How can a binder grip a surface that is crowded with acidic side chains yet also offers a tryptophan, histidines and a lysine? This site, on the strands and loops of a bacterial N-acetyltransferase, poses that problem to a nanobody.

Target sequence: MNIKNEEHGAKGAFFIEGDDGEWIAEMTYRKIAGGSTIIVDHTEVDDSLQGKGVGKDLVEAGVDFARKNNIKIVAQCSFAKKVIDETPEFQDVLAD

Starting nanobody: EVQLVESGGGLVQPGGSLRLSCAASGRPVSSLIMAWYRQAPGKGRELVAGIAGRRKIYYADSVKGRFTISRDNAKNTLYLQMNSLRPEDTAVYYCVAIPPFLTDIEDIPEDDWAYWGQGTLVTVSS

Backbone model:
């Protein structure tokens, strides 16, 4: 599945599209500190995608994005927080 | 880039009907949260109706039962059917859209909408 990223102003998301372009899985965030930190505030995965590790793939995409752009993550979303807490290799991007 | 072009405004008598259209380009309307705002003379903009996904629809209390929002994915067009029009419905109507970062349409601040049409004037007058 192809995870895409889109931003407008201070908001953004990592997402997967269905056949009609609708978002069937997404992890949303907002930018703070001039864009050097993002707050991950929501993760949602359509029932048809359950059990395929899509939620973790979304978090991984966010972590990779943060690394490439020298960005820190604040995980307000409980799902994203759990994934990062359980995955030591993702923890280098956490904000203090 | 997403562009929105409204049409269908005009002069109508109280009790009449109009249908506004918003032709979208740049991406499918199914990939957007879309809504209608209006701005009456001398007033701020207010959210009138919005649609997200297949089943999430919002109406302002002032238009419930009179207005129907819908979209046609094949034509990539958003509609607002306005029935039982009243003089207080007189306003410039704006089509707006944003990627679906949030699902609660009424909670989206006016300044957060990413794309705005040019507006179409509706005048309800005897």
């Amino acid at each position: 599945m192809n995870i895409k990223n889109e931003e407008h102003g201070a908001k953004g998301a990592f997402f997967i599209e269905g056949d009609d372009g609708e978002w069937i899985a997404e992890m949303t965030y907002r930018k703070i500190a001039g864009g050097s930190t993002i707050i991950v505030d929501h993760t949602e995965v359509d029932d048809s995608l359950q059990g395929k590790g899509v939620g973790k793939d979304l978090v991984e995409a966010g972590v990779d994005f943060a690394r490439k752009n020298n960005i820190k993550i604040v995980a307000q979303c409980s799902f994203a927080k759990k994934v990062i807490d359980e995955t030591p290799e993702f923890q280098d991007v956490l904000a203090d | 880039e997403v562009q929105l072009v409204e049409s269908g405004g005009g002069l109508v008598q109280p009790g009449g009907s109009l249908r506004l259209s918003c032709a979208a380009s740049g991406r499918p309307v199914s990939s957007l949260i879309m809504a209608w705002y209006r701005q009456a003379p001398g007033k701020g903009r207010e959210l009138v109706a919005g649609i997200a996904g297949r089943r999430k629809i919002y109406y302002a209390d002032s238009v419930k039962g009179r207005f129907t929002i819908s979209r046609d994915n094949a034509k990539n067009t958003l509609y607002l059917q306005m029935n039982s029009l009243r003089p207080e419905d007189t306003a410039v109507y704006y089509c707006v859209a944003i990627p679906p970062f949030l699902t609660d349409i009424e909670d989206i601040p006016e300044d957060d909408w990413a794309y705005w049409g040019q507006g179409t004037l509706v005048t309800v007058s005897s």

Numbering runs sequentially along each chain, not by an antibody scheme. All structures and binding effects are computed, not measured, and may be mistaken. Each mutant is compared with the template, the best design so far.

## Position 30

Problem: Binder S30, in CDR1, hydrogen-bonds to the backbone of target D20. What does S30->A do?

Solution: Predicted binding is stronger, and A30 joins the template. Alanine rests against target D20 and E22, suggesting that the hydrogen bond does not repay the cost of stripping water from serine.

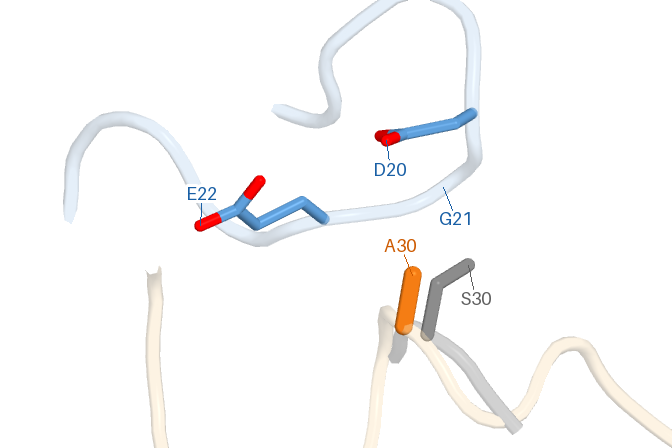
S30->A beside target D20, G21 and E22, with the old side chain gray, the new one orange and target residues blue. Only one of the repeated predictions is pictured each time, with dashes for its possible hydrogen bonds; the text counts only contacts that most of the models share.

## Position 103

Problem: In CDR3, binder T103 grazes target E44. How does T103->P fare?

Solution: The mutation is predicted to be beneficial and is kept. Proline lies against target H42, and its ring may also stiffen the loop.

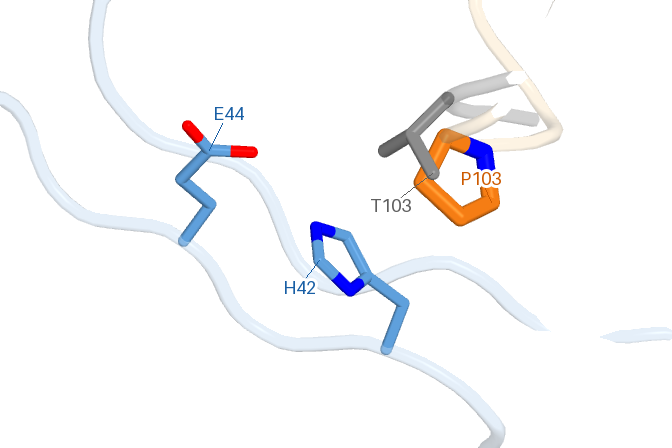
T103->P with target H42 and E44.

## Position 100

Problem: Binder P100, in CDR3, sits against target W23. What follows from P100->Y?

Solution: The modelled interaction gets much weaker, so P100 stays. No reliable bound structure emerges; tyrosine may be too bulky, or the loop may need proline's constrained backbone.

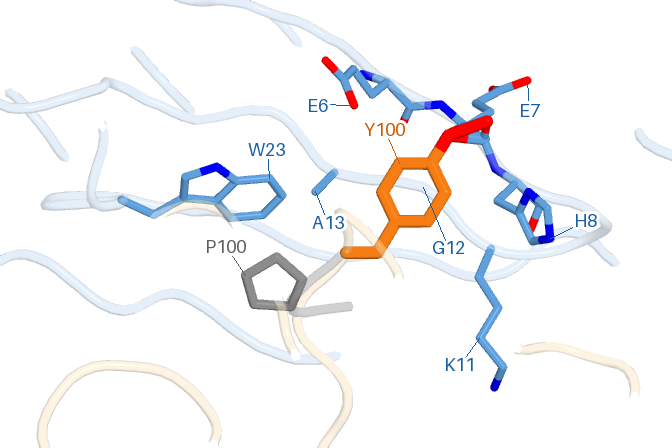
P100->Y with target residues including H8, K11 and W23.

## Position 31

Problem: Binder S31, in CDR1, brushes target G21, E22 and W23. Does S31->G matter?

Solution: It is predicted to be neutral, and the template keeps serine. Glycine makes the same faint contacts, so the hydroxyl probably contributes little.

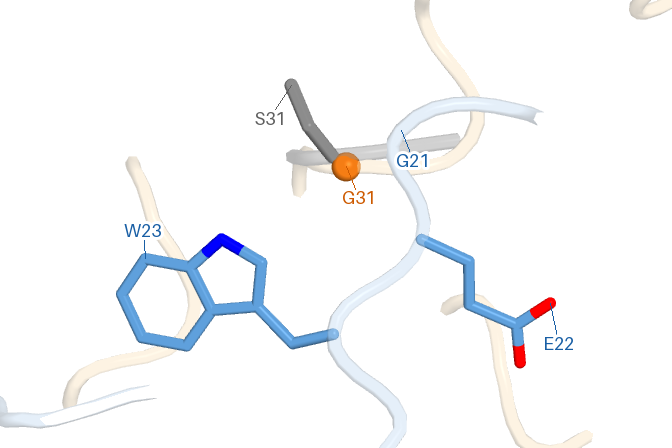
S31->G with target G21, E22 and W23.

## Position 27

Problem: Binder R27, in CDR1, forms a salt bridge with target E6. What happens with R27->N?

Solution: Predicted binding is far weaker, and R27 remains. The mutant cannot be placed on the target with confidence, plausibly because short, uncharged asparagine cannot replace the salt bridge.

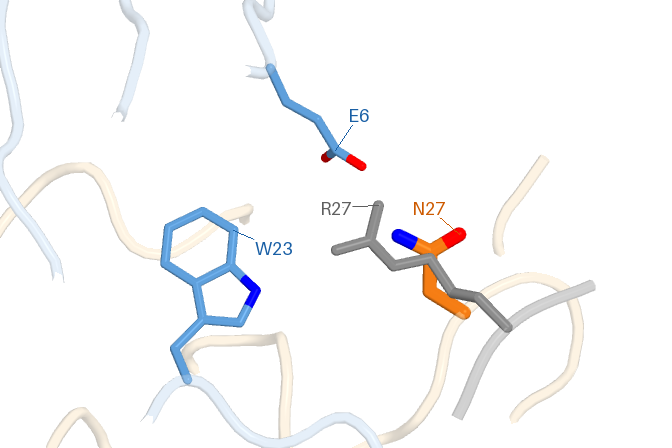
R27->N with target E6 and W23.

## Position 114

Problem: Binder A114, in CDR3, touches target H8. What is the effect of A114->L?

Solution: The modelled interaction gets stronger, and L114 is carried forward. Leucine still meets target H8, perhaps covering more of its ring. Elsewhere, binder R54 gains a salt bridge with target D46, which may help, while binder F101 loses contact with target W23.

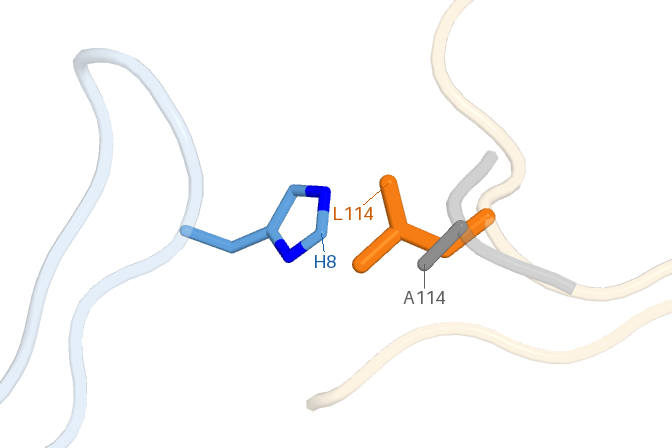
A114->L with target H8.

## Position 99

Problem: Binder P99, in CDR3, nestles against target E6 and W23. What does P99->L change?

Solution: It is predicted to be deleterious and is dropped. Leucine leaves target W23 and only skims E6 and H8. That loss apparently outweighs a new hydrogen bond from binder N73 to target D20 and the return of binder F101 to W23.

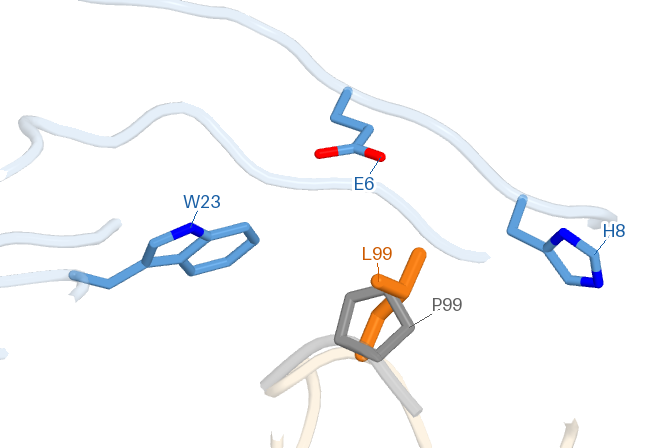
P99->L with target E6, H8 and W23.

## Lysine at 27

Problem: Binder R27 pairs with target E6. How does R27->K, also positively charged, compare?

Solution: Predicted binding is weaker, so arginine stays. Lysine keeps the salt bridge, but binder P99 loses contact with target E6. Arginine's reach and flat guanidinium group may matter alongside its charge.

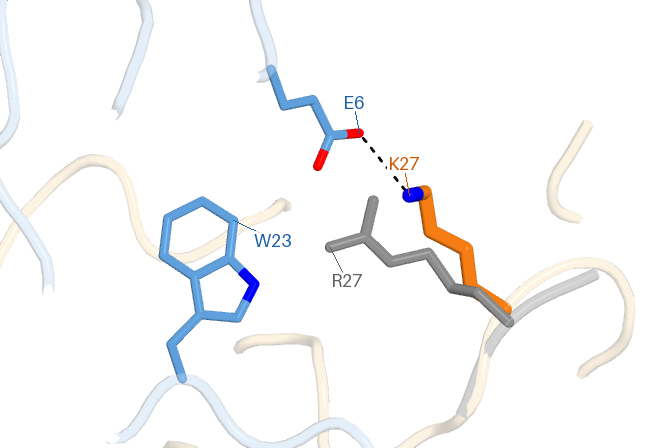
R27->K with target E6 and W23.

## Position 102

Problem: Binder L102, in CDR3, makes glancing contact with target K11. What comes of L102->Y?

Solution: The modelled interaction gets much stronger, and Y102 enters the template. Tyrosine settles against target K11, probably laying its ring along the lysine's hydrocarbon stem. Binder F101 regains target W23, while binder D112 loses its salt bridge to K11, which therefore looks dispensable.

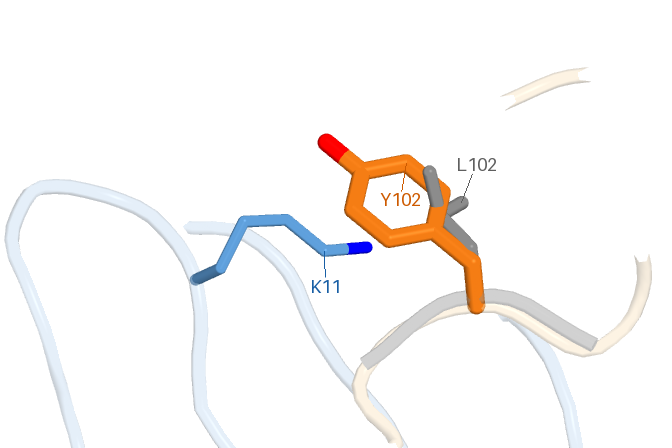
L102->Y with target K11.

## Position 99 revisited

Problem: With binder Y102 in place, P99 still contacts target E6 and W23. What does P99->L do now?

Solution: Predicted binding is again weaker, and proline is retained. Leucine merely brushes target E6 and H8, so the preference for proline likely reflects local fit.

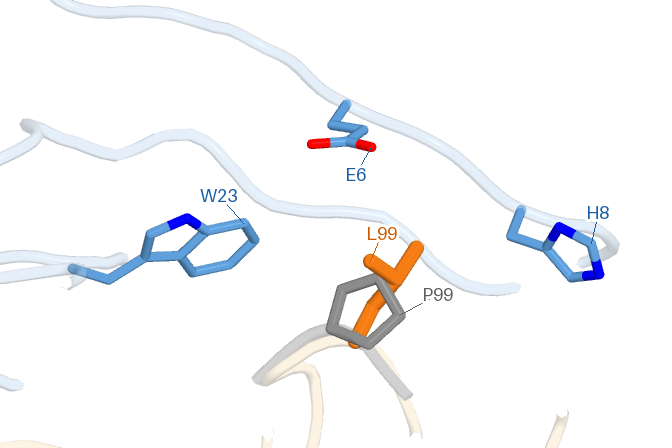
P99->L with target E6, H8 and W23.

## Position 55

Problem: Binder R55, in CDR2, has no lasting contact with the target. What does R55->G do?

Solution: The mutation is predicted to be beneficial and is adopted. Glycine finds no consistent partner either, so the contacts do not explain the gain.

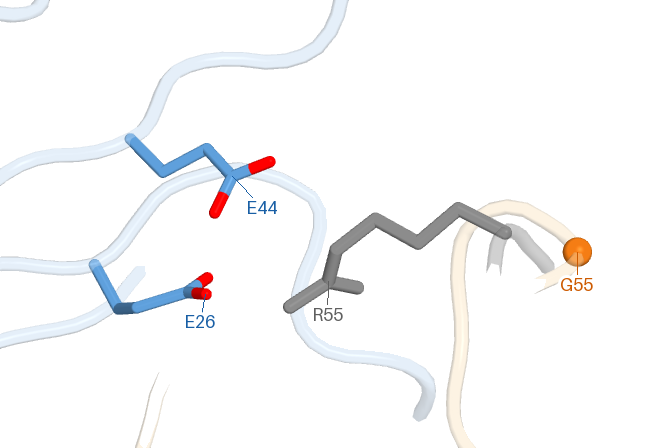
R55->G with target E26 and E44.

## Leucine at 100

Problem: Binder P100 leans on target W23. How does P100->L fare?

Solution: Predicted binding is much weaker, leaving the template unchanged. Leucine contacts target W23 and also E26, so lost contact is not the explanation. As tyrosine is also unfavorable, proline's compact ring or its control of the backbone probably matters.

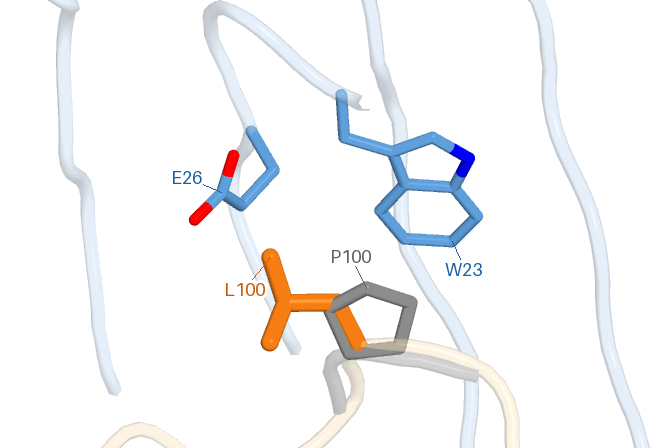
P100->L with target W23 and E26.

## Position 101

Problem: Binder F101, in CDR3, lies among target H8, K11, G12, A13 and W23, with a backbone hydrogen bond to K11. What happens with F101->Y?

Solution: The modelled interaction is about as strong, and phenylalanine stays. Tyrosine keeps those contacts and adds a hydrogen bond to target H8, while binder P99 loses target E6; the effects may cancel.

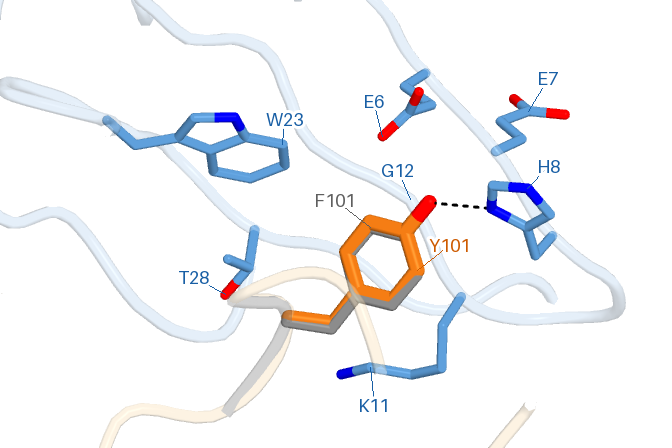
F101->Y with target residues including H8, K11, G12 and W23.

## Arginine at 114

Problem: Binder L114 rests on target H8. What does L114->R bring?

Solution: It is predicted to be neutral and is not adopted. Arginine keeps that contact and forms a salt bridge with target E6, whose benefit may be spent on pulling the charges out of water.

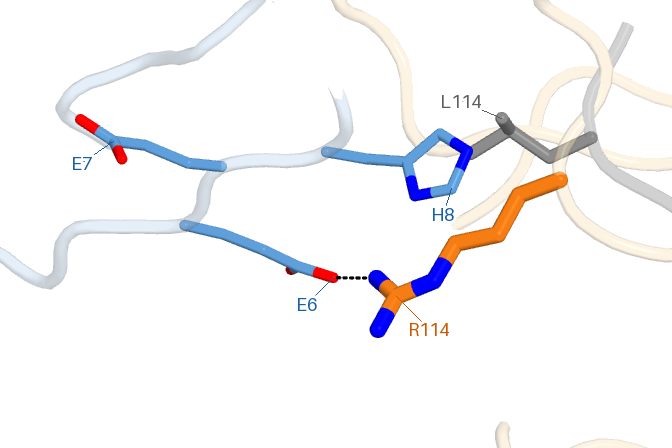
L114->R with target E6, E7 and H8.

## Glutamine at 114

Problem: What if binder L114, against target H8, turns polar through L114->Q?

Solution: Predicted binding is essentially unchanged, so leucine remains. Glutamine both touches and hydrogen-bonds to target H8. With leucine, arginine and glutamine comparable, extending beyond alanine seems to matter more than polarity.

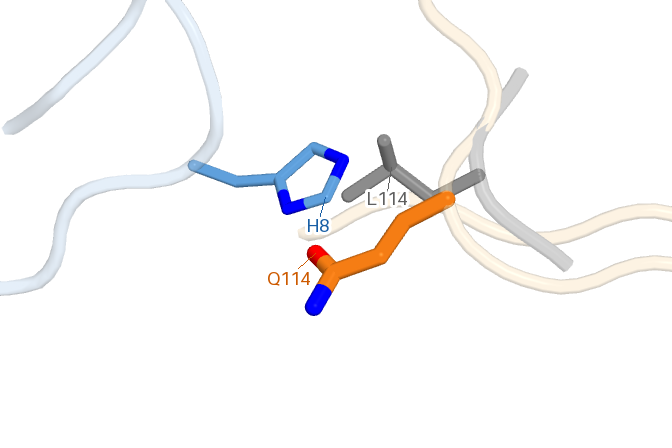
L114->Q with target H8.

## Alanine at 102

Problem: Binder Y102 lies along target K11. What results from Y102->A?

Solution: The modelled interaction gets weaker, and tyrosine is kept. Alanine makes no persistent contact, and binder F101 loses its backbone hydrogen bond to target K11. Binder D112 recovers its salt bridge to that lysine, apparently without making up for the ring.

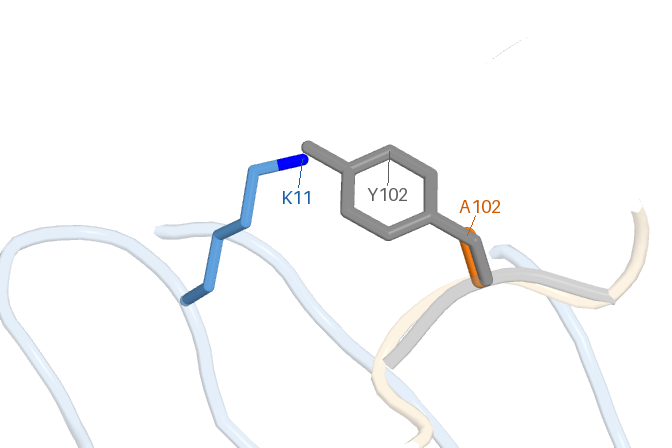
Y102->A with target K11.

## The resulting design

The best design combines S30->A, R55->G, L102->Y, T103->P and A114->L. Its predicted binding is far stronger than the starting nanobody's, and its interface is modelled with confidence.

Final sequence: EVQLVESGGGLVQPGGSLRLSCAASGRPVASLIMAWYRQAPGKGRELVAGIAGRGKIYYADSVKGRFTISRDNAKNTLYLQMNSLRPEDTAVYYCVAIPPFYPDIEDIPEDDWLYWGQGTLVTVSS

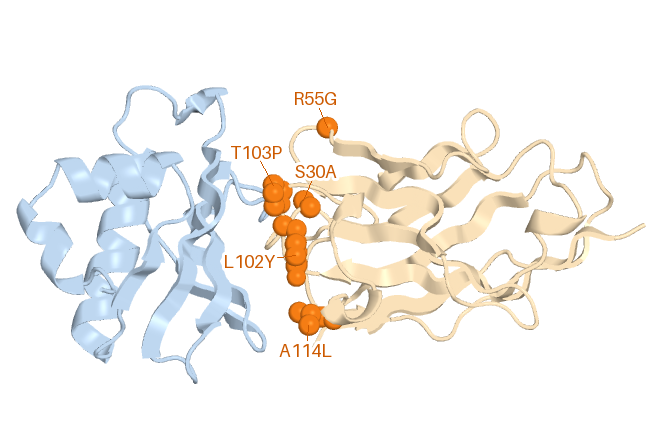
The final complex, with the target pale blue, the binder pale orange and side chains that differ from the start as orange spheres.

## What this target wants

The predictions favor a CDR3 core of rings: prolines at 99 and 100 against target W23, phenylalanine or tyrosine at 101 among target H8, K11 and W23, tyrosine at 102 along target K11, and proline at 103 on target H42. Binder position 114 prefers something longer than alanine against target H8, while alanine suits position 30 beside target E22.

Around this core, positive charges meet the acids. Binder R27 pairs with target E6, where arginine is favored even over lysine. In the final model, binder R54 bridges target E26, E44 and D46, and binder K56 pairs with E44, though neither is tested by mutation. Between them, glycine is preferred to arginine at 55.

The predictions argue against putting larger side chains at binder 99 or 100, shortening R27, or removing the ring at 102. They also caution that an added hydrogen bond or salt bridge, as at 101 and 114, need not strengthen modelled binding.